# Study Questions on a Nanobody Against the Translation Inhibitor RaiA

The target is the ribosome-associated translation inhibitor RaiA from an Alphaproteobacteria bacterium, possibly one domain of it: MKDYFNIKATGKNIELGSFFQKYNLKKLSSVFLKYSANPISANTVLEKRNVFFKVKLDILIDNNIKFETLGRSKIATLALDEAVENISKRLRRHYRKIKNHRLLNNRIDNVKKDLVRFHLNS

The starting binder is a nanobody, numbered here straight along its chain: EVQLVESGGGQVETGGSLRLSCQASGSDFSTYRMAWFRQRPGKEREFVATIQPNDGRTTYGSSVKGRFTISRDNAKSTVYLQMNSLKPEDTAVYYCYALNEYEQSWGQGTQVTVSS

Modelled complex:
């Protein structure tokens, strides 16, 4: 049972240390706590490429809401920070839509492959 | 580390009600987002309900919205799931889940069986 976590990180071509694992949990849980979202799964894949780290985040919120974001940096935690910021932008827009408040201007992330269909129907 | 123990499961007829409880042990219950998930036989675990630690905001899965209510009592370190108008498709093992910035934890689960 302890192996089944909603938030986890794995390495591709790299071993993850405990520091990155703890950093990943803190960054993602802070975002999810802020937005009343509960992850069904949040999978972080850290890959070392030639001159940079690449982070791929695959997030499933509720039964129907999926996000996929990317981050890249020469520093692994900063690559995660970028991917998490892209998730935060998507979640912020999503909550504005749910609450039917006056919306802040929507911002399109610079990552062109961020399109994720929203199906969170309250 | 937080430990979670669910209770209140059992067998009930269609249209009936049950109240699940999840007792947390450990410090800082008020900092946790608490949630219920369920796993139907042969199915993936699915989100049921969540309640925020700071403002008590709640969110529900579409299949249970309007029928289930999540609540919490920070003084008793307990989260509840009131399940009304139960249907056979609500038959599942129900799991309590806790999340804050430092840890995540699952309970062992409690069986709910809704008969025709």
């Amino acid at each position: 049972m302890k192996d089944y976590f909603n938030i986890k990180a794995t390495g591709k071509n790299i071993e993850l240390g405990s520091f990155f694992q703890k950093y990943n949990l803190k960054k993602l849980s802070s975002v999810f706590l802020k937005y009343s979202a509960n992850p069904i799964s949040a999978n972080t894949v850290l890959e070392k490429r030639n001159v940079f780290f690449k982070v791929k985040l695959d997030i499933l919120i509720d039964n129907n809401i999926k996000f996929e974001t990317l981050g890249r940096s020469k520093i692994a935690t900063l690559a995660l920070d970028e991917a998490v910021e892209n998730i935060s932008k998507r979640l912020r827009r999503h909550y504005r839509k749910i609450k039917n408040h006056r919306l802040l201007n929507n911002r399109i992330d610079n990552v062109k492959k961020d399109l994720v269909r929203f199906h969170l129907n309250s | 580390e937080v430990q979670l123990v669910e209770s209140g499961g059992g067998q009930v007829e269609t249209g009936g009600s049950l109240r699940l409880s999840c007792q947390a042990s450990g410090s800082d219950f008020s900092t946790y987002r608490m949630a219920w998930f369920r796993q139907r036989p042969g199915k993936e675990r699915e989100f049921v309900a969540t309640i925020q630690p700071n403002d008590g905001r709640t969110t529900y899965g579409s299949s249970v919205k309007g029928r289930f209510t999540i609540s919490r009592d920070n003084a008793k370190s307990t989260v509840y799931l009131q399940m009304n108008s139960l249907k056979p498709e609500d038959t599942a093992v129900y799991y309590c889940y806790a999340l804050n910035e430092y840890e995540q934890s699952w309970g062992q689960g409690t069986q709910v069986t809704v008969s025709s």

Structures and outcomes alike are computed, with each binding verdict resting on a modelled interface and none on a measurement.

## Glutamate 101 to isoleucine

Could the mutation glutamate 101 to isoleucine, in CDR3, boost the binder's affinity for the target?

Result: No, binding is predicted to stay level with the starting design, which remains the best design so far.

Glu101 hydrogen-bonds to the target's Ser30 and packs against it. Ile101 cannot make that side-chain bond and only grazes the helix around Leu25, Lys26, Ser29, Ser30 and Leu33. Nearby, Asn100 loses its backbone hydrogen bond to Ser29, while Gln104 gains packing on Leu25. The small gains and losses may offset each other.

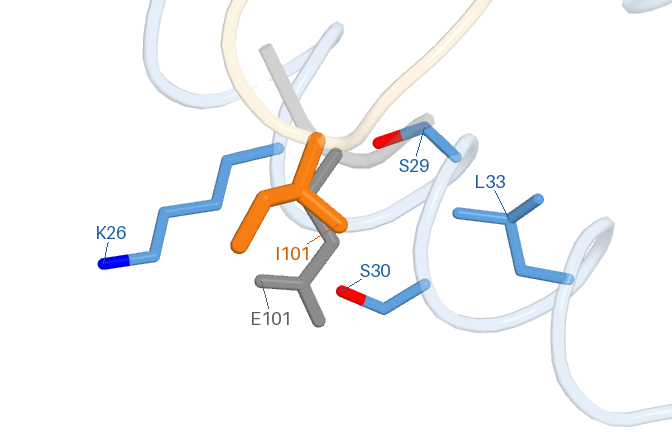
Close-up of glutamate 101 to isoleucine, with the old side chain gray, the new one orange and the target's Lys26, Ser29, Ser30 and Leu33 blue. Throughout, dashed lines are the polar contacts of just the one model drawn; the discussion ignores those that don't recur across predictions.

## Tyrosine 102 to isoleucine

Up, down or flat: where does predicted binding go after tyrosine 102 to isoleucine, at the next position in CDR3?

Result: Flat, according to the prediction. The best design so far keeps Tyr102.

Tyr102 makes only light contact with the target's Leu25 and Lys26, and Ile102 keeps just a light touch on Leu25. A side chain that does so little at the interface probably has little to lose when it is replaced, even by one of quite different character.

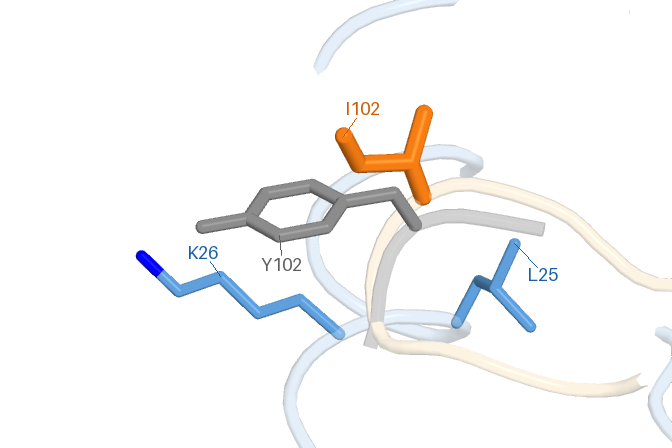
Close-up of tyrosine 102 to isoleucine beside the target's Leu25 and Lys26.

## Leucine 99 to threonine, with glutamine 104 to isoleucine

Tag this double CDR3 variant with one of: better, worse, tie.

Result: Worse, and by a large margin in the prediction. Neither mutation is kept.

In the best design so far, Leu99 packs on the target's Ile7 and Ser29. Gln104 packs on Phe5 and Ile7, and its side chain hydrogen-bonds to the backbone of Asn6 and Ile7. The variant gives no reliable bound arrangement, so its new contacts cannot be read. Threonine offers less greasy surface than leucine, and isoleucine cannot form glutamine's side-chain hydrogen bonds. Either change could plausibly hurt, but the pair doesn't show which matters more.

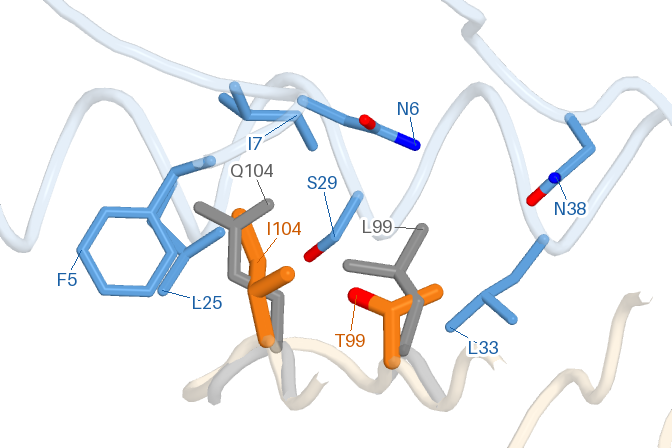
Close-up of leucine 99 to threonine and glutamine 104 to isoleucine, laid onto the earlier design's pose, near the target's Phe5, Asn6, Ile7, Leu25, Ser29, Leu33 and Asn38.

## Proline 53 to threonine, with tyrosine 97 to leucine

I'd be thankful if you could tell me whether this variant, with one mutation in CDR2 and one in CDR3, gains or loses affinity relative to the best design so far.

Result: It loses affinity, with a large predicted drop. Both mutations are dropped.

Pro53 packs on the target's Leu33, and Tyr97 packs on Asn6. Again the model settles on no trustworthy pose, so the replacements' contacts are unknown. Leucine does lack tyrosine's aromatic ring, which may matter beside Asn6, but the loss belongs to the pair and can't be divided between them.

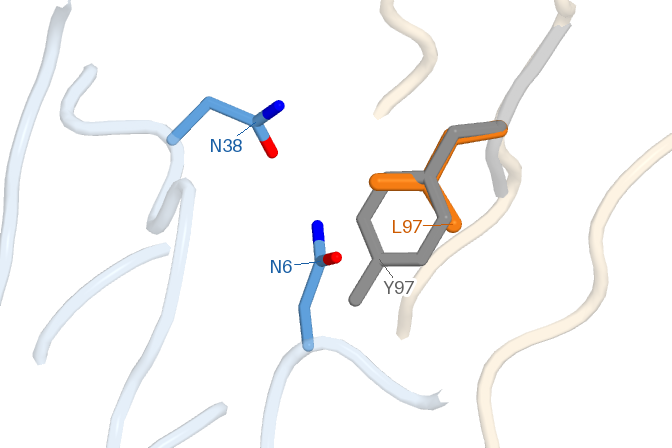
Close-up of tyrosine 97 to leucine, laid onto the earlier design's pose, near the target's Asn6 and Asn38.

## Arginine 33 to phenylalanine, with glutamate 101 to isoleucine

What's the likely effect of combining a CDR1 mutation, arginine 33 to phenylalanine, with the CDR3 mutation glutamate 101 to isoleucine?

Result: Likely a gain in predicted binding. Phe33 and Ile101 are both carried forward in the new best design so far.

Arg33's side chain hydrogen-bonds to the backbone of the target's Phe32 and Ala37, and it packs on Leu33, Ser36 and Asn38. Phe33 gives up those bonds and packs on Asn38 and Pro39. Ile101 now packs on Lys26, Ser29 and Ser30, more firmly than when it was tried alone. In CDR2, Thr50 gains a hydrogen bond to Asn38, and Gln52's side chain gains bonds to the backbone of Ser36 and Ala37.

Ile101 alone left predicted binding level, so Phe33 may matter more, perhaps because its uncharged ring suits this surface. The two could also depend on each other.

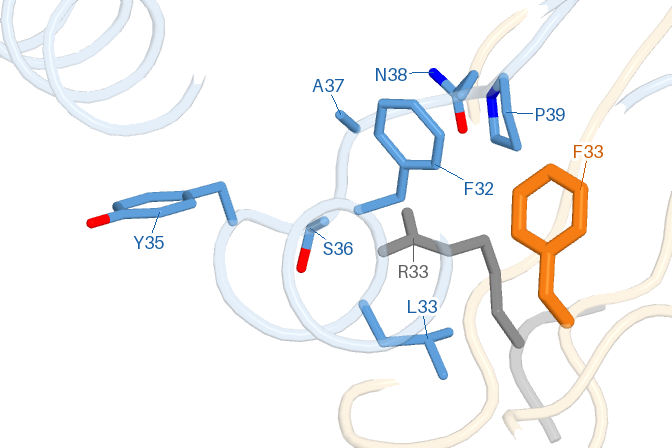
Close-up of arginine 33 to phenylalanine near the target's Phe32, Leu33, Tyr35, Ser36, Ala37, Asn38 and Pro39.

## Tyrosine 97 to tryptophan

Could tyrosine 97 to tryptophan, in CDR3, boost the binder's affinity for the target?

Result: Yes, it is predicted to boost binding. Trp97 joins the best design so far.

Tyr97 packs on the target's Asn6 alone, whereas Trp97 packs on Asn6, Ile7 and Pro39. Phe33 shifts its packing too, gaining Phe32 and Leu33 but losing Asn38. Other contacts are given up: Thr50's hydrogen bond to Asn38 and Leu99's packing on Ser29. The larger aromatic surface of tryptophan, reaching more nonpolar neighbours, is a reasonable inference for the gain.

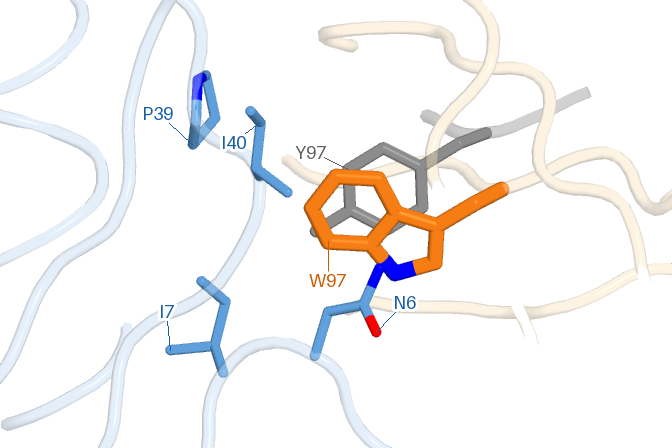
Close-up of tyrosine 97 to tryptophan near the target's Asn6, Ile7, Pro39 and Ile40.

## Aspartate 55 to valine, with asparagine 100 to tyrosine

Up, down or flat: predicted binding after this pair, one mutation in CDR2 and one in CDR3?

Result: Down, by prediction. Neither mutation is kept.

Asp55 lightly touches the target's Ser36, and Val55 has no lasting contact. Asn100 makes a backbone hydrogen bond to Ser29, which gives way to a mere brush from Tyr100. Elsewhere Phe37 loses Ile40, Leu99 loses Pro39 and Ile101 loses Ser29, despite new contacts at Lys22, Lys26 and Asn38. The bulk of tyrosine may disturb its neighbours, but this pair alone can't assign the blame.

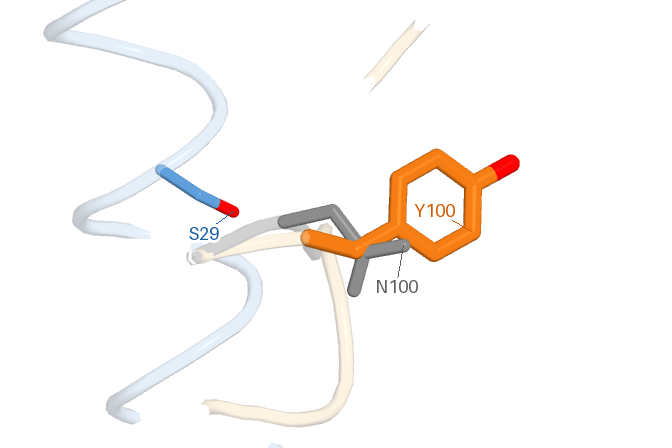
Close-up of asparagine 100 to tyrosine, from the double variant, beside the target's Ser29.

## Tryptophan 97 to asparagine

Tag the tryptophan 97 to asparagine variant, in CDR3, with one of: better, worse, tie.

Result: Worse, the model predicts. Trp97 stays.

Trp97 packs on the target's Asn6, Ile7 and Pro39. Asn97 forms a hydrogen bond to Asn6 but loses the rest of that packing. Phe37 also loses contact with Ile40, and Gln104 with Ile7. One polar bond probably doesn't replace a broad aromatic surface next to isoleucine and proline.

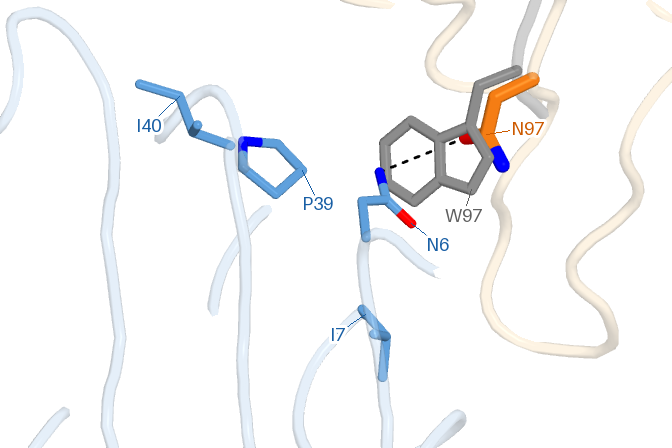
Close-up of tryptophan 97 to asparagine near the target's Asn6, Ile7, Pro39 and Ile40.

## Asparagine 54 to aspartate, with leucine 99 to valine

I'd be glad to know whether this CDR2 and CDR3 pair gains or loses affinity relative to the best design so far.

Result: It loses affinity, according to the prediction, and both mutations are discarded.

Asn54 only skims the target's Leu33, and Asp54 has no steady contact. Leu99 packs on Ile7, Leu25 and Pro39, while Val99 touches Ile7, Leu25 and Ser29 lightly. Valine is hydrophobic too, but smaller, so it may fill this spot less well. Because the mutations came together, that remains a suggestion.

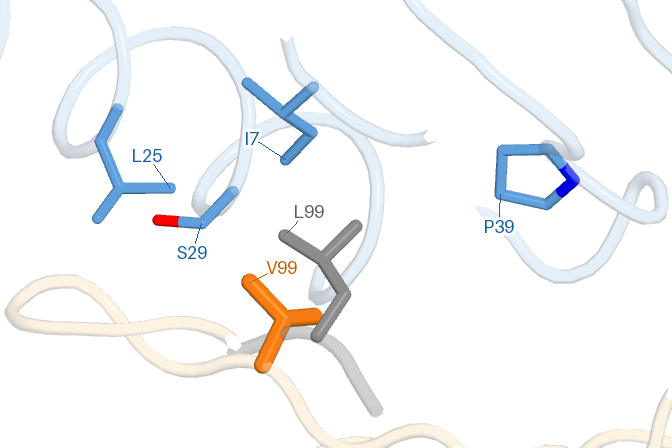
Close-up of leucine 99 to valine near the target's Ile7, Leu25, Ser29 and Pro39.

## Threonine 59 to glutamate

What's the likely effect of threonine 59 to glutamate, at the CDR2 edge of the interface?

Result: Likely a loss in predicted binding. Thr59 is retained.

Thr59 hydrogen-bonds to the target's Asn38 and packs on Asn38, Asp62 and Asn63. Glu59 still packs on Asn38 and Asp62, but the hydrogen bond and the Asn63 contact are gone. It also brings a negative charge close to the negatively charged Asp62, and repulsion between them is a likely contributor.

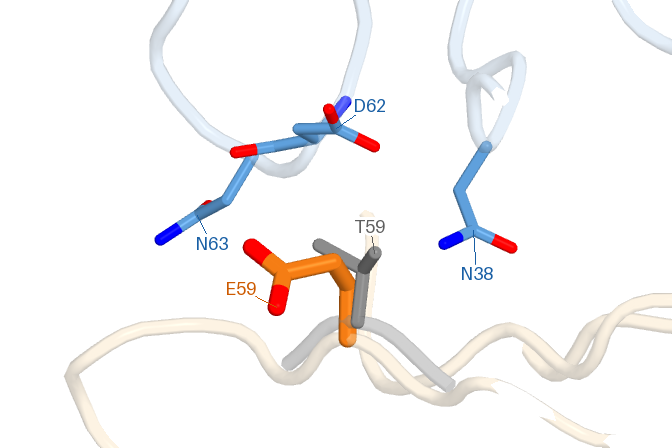
Close-up of threonine 59 to glutamate near the target's Asn38, Asp62 and Asn63.

## Proline 53 to threonine

Could proline 53 to threonine, tested by itself in CDR2, boost affinity for the target?

Result: No, it is predicted to weaken binding. Pro53 stays in the best design so far.

Pro53 packs on the target's Leu33, and Thr53 finds no stable partner. Phe33 gains Asn38, but Phe37 loses Ile40, Thr59 loses Asn38 and Ile101 loses Lys26. Threonine's polar hydroxyl is probably a poorer match for leucine than proline's nonpolar ring. This mutation is therefore predicted to be unfavorable without any change at position 97.

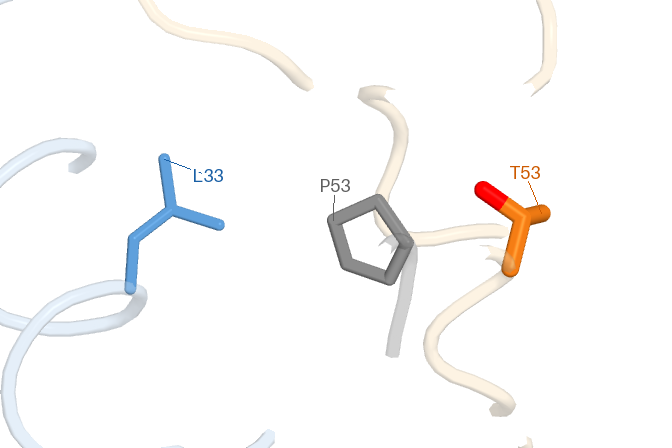
Close-up of proline 53 to threonine beside the target's Leu33.

## Asparagine 100 to tyrosine

Up, down or flat: predicted binding after asparagine 100 to tyrosine alone, in CDR3?

Result: Down, in the model's estimate. Asn100 remains.

This time the backbone hydrogen bond to the target's Ser29 survives, so its loss can't be the explanation. The changes lie around it: Phe37 loses Ile40, Leu99 loses Leu25 and Ile101 loses Ser29. In return, Ile101 forms a backbone-to-backbone hydrogen bond with Lys26, and Tyr102 packs on that lysine. Tyrosine's extra size may push its neighbours out of better positions.

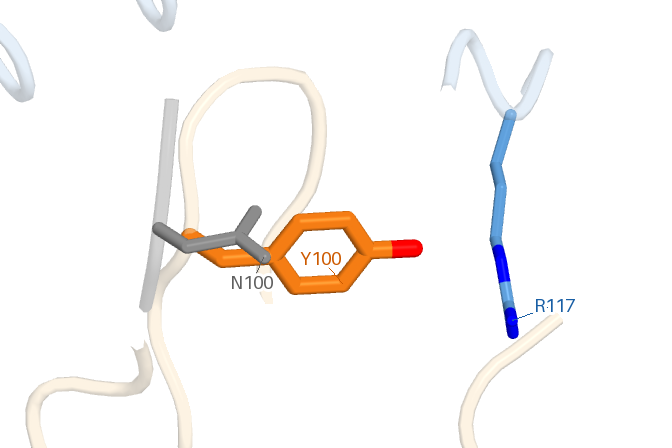
Close-up of asparagine 100 to tyrosine, with the old binder laid onto the new pose, and the target's Arg117.

## Threonine 58 to glycine, with tyrosine 102 to asparagine

Tag this pair, one mutation in CDR2 and one in CDR3, with one of: better, worse, tie.

Result: Better, by prediction. Gly58 and Asn102 both enter the best design so far.

The direct contacts hardly explain it. Position 58 grazes the target's Asn38 before and after, and position 102 likewise grazes Leu25. The visible difference is at Thr59, whose side chain gains a hydrogen bond to the backbone of Asp62. Replacing threonine with the much smaller glycine next door may help that happen, though the pair alone can't settle which mutation deserves credit.

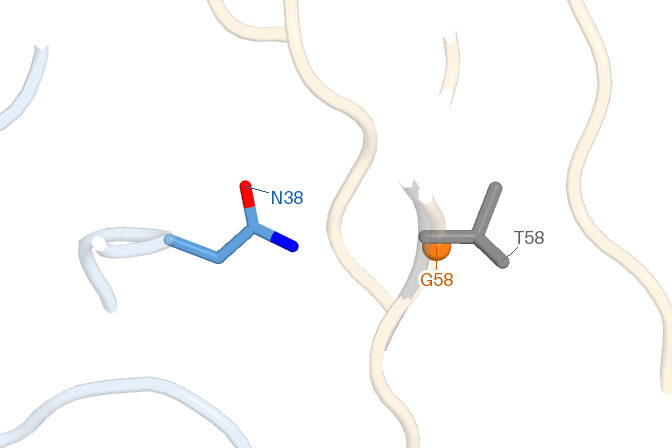
Close-up of threonine 58 to glycine beside the target's Asn38.

## Phenylalanine 33 to threonine

I'd be grateful to learn whether phenylalanine 33 to threonine, in CDR1, gains or loses affinity relative to the best design so far.

Result: It loses affinity, and the predicted loss is large. Phe33 is kept.

Phe33 packs on the target's Phe32, Leu33, Asn38 and Pro39. With Thr33 the model finds no dependable pose, leaving no new contacts to interpret. Threonine is small and has no aromatic ring, so it probably can't cover the same nonpolar surface.

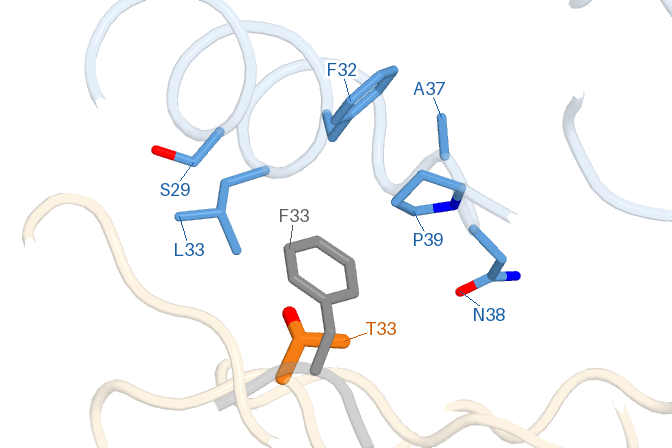
Close-up of phenylalanine 33 to threonine near the target's Ser29, Phe32, Leu33, Ala37, Asn38 and Pro39.

## Threonine 59 to lysine

What's the likely effect of threonine 59 to lysine, in CDR2?

Result: Likely a loss in predicted binding. The best design so far still carries Thr59.

Thr59's side chain hydrogen-bonds to the target's Asn38 and to the backbone of Asp62. Lys59 keeps packing on Asn38 and Asp62 but loses both bonds, and its positive charge sits near the target's Arg102. That repulsion may outweigh any attraction to Asp62. Arg57 also loses its hydrogen bonds to Ser36 and Asn38, while Gln52 gains one to the backbone of Ala37.

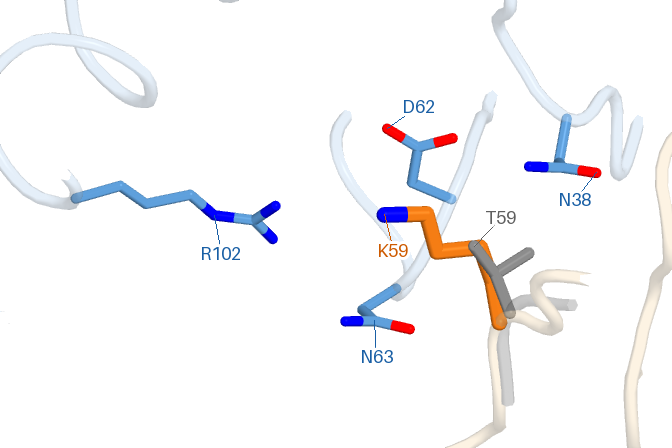
Close-up of threonine 59 to lysine near the target's Asn38, Asp62, Asn63 and Arg102.

## Tryptophan 97 to tyrosine

Could tryptophan 97 to tyrosine, in CDR3, boost affinity for the target?

Result: No, it is predicted to weaken binding, so Trp97 stays.

Tyr97 packs on the target's Asn6 but loses Ile7 and Pro39. Phe33 lets go of Phe32 and Leu33, and Gln52 of Asn38. New packing by Leu99 on Ser29, Ile101 on Ser30 and Gln104 on Leu25 doesn't appear to compensate. Both residues are aromatic, so the smaller surface of tyrosine is the likelier difference.

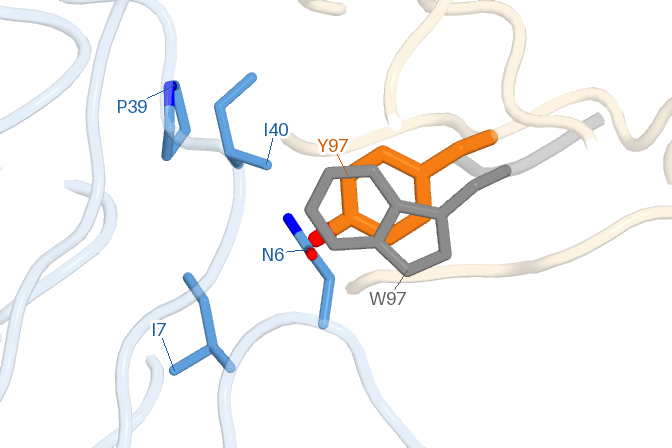
Close-up of tryptophan 97 to tyrosine near the target's Asn6, Ile7, Pro39 and Ile40.

## Phenylalanine 33 to arginine

Up, down or flat: predicted binding after phenylalanine 33 to arginine, in CDR1?

Result: Down, and the predicted fall is large. Phe33 remains in place.

Arg33's side chain hydrogen-bonds to the backbone of the target's Phe32, Ser36 and Ala37, and it packs on Ser36. It loses phenylalanine's packing on Phe32, Leu33, Asn38 and Pro39, and Arg57 loses its bonds to Ser36 and Asn38. Even three new hydrogen bonds seem not to repay the lost aromatic packing.

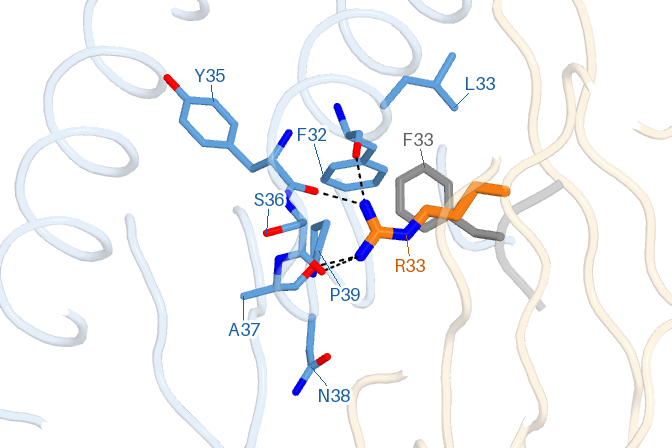
Close-up of phenylalanine 33 to arginine near the target's Phe32, Leu33, Tyr35, Ser36, Ala37, Asn38 and Pro39.

## Glycine 58 to threonine

Tag the glycine 58 to threonine variant, in CDR2, with one of: better, worse, tie.

Result: Worse, the prediction says. Gly58 stays, with Asn102 unchanged.

Both residues only skim the target's Asn38. With Thr58, however, Thr59 loses its side-chain hydrogen bond to the backbone of Asp62, while Gln52 gains one to the backbone of Ala37. This single change supports a favorable role for Gly58, probably through its neighbour rather than its own contact.

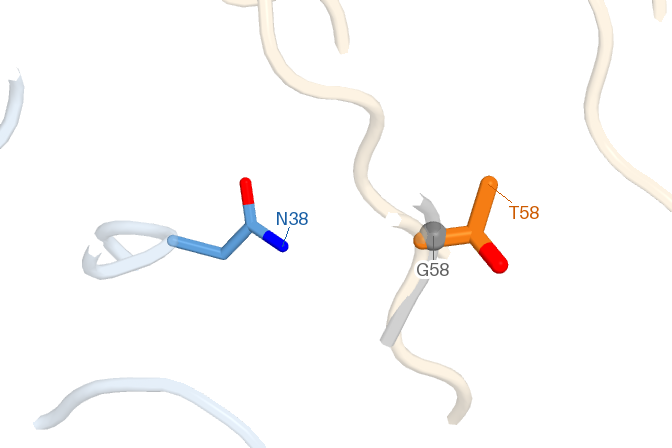
Close-up of glycine 58 to threonine beside the target's Asn38.

## The overall best design

The overall best carries Phe33, Gly58, Trp97, Ile101 and Asn102, and is predicted to bind far better than the starting design: EVQLVESGGGQVETGGSLRLSCQASGSDFSTYFMAWFRQRPGKEREFVATIQPNDGRGTYGSSVKGRFTISRDNAKSTVYLQMNSLKPEDTAVYYCWALNINEQSWGQGTQVTVSS

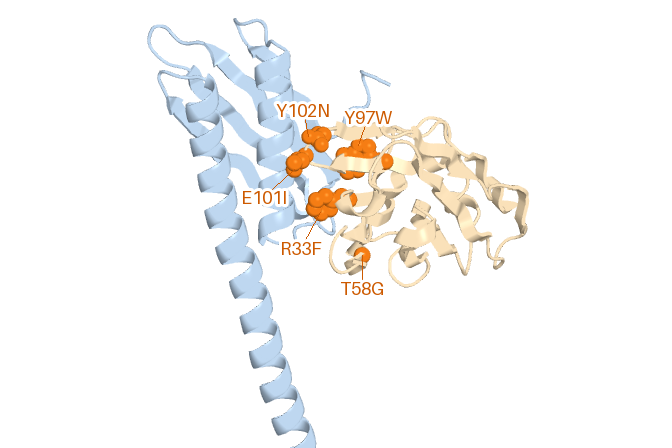
The whole final complex, with the target pale blue, the binder pale orange and the side chains that differ from the start shown as orange spheres.

## What this target wants from a binder

The predictions favor broad aromatic side chains at two positions. At 33, phenylalanine covers the target's Phe32, Leu33, Asn38 and Pro39, and threonine and arginine both fall far behind. At 97, tryptophan spans Asn6, Ile7 and Pro39, and tyrosine and asparagine each do worse.

Around these, smaller details count. Position 53 favors proline against Leu33. Position 59 favors a small, neutral, hydrogen-bonding threonine: a negative charge sits badly near Asp62, and a positive one near Arg102. Position 58 favors glycine over threonine, and position 100 favors asparagine over bulky tyrosine.

Some lessons stay tentative. Leu99 seems to suit the nonpolar patch of Ile7, Leu25 and Pro39, and Gln104 bonds to the backbone of Asn6 and Ile7, but both were changed only in pairs. Ile101 is level by itself and part of a gain beside Phe33. Position 102 tolerates isoleucine, and the separate contribution of Asn102 is unknown.

The things to avoid, as the predictions have it, are trading aromatic packing for a few polar bonds, shrinking the side chains that cover nonpolar surface, and placing charge at position 59.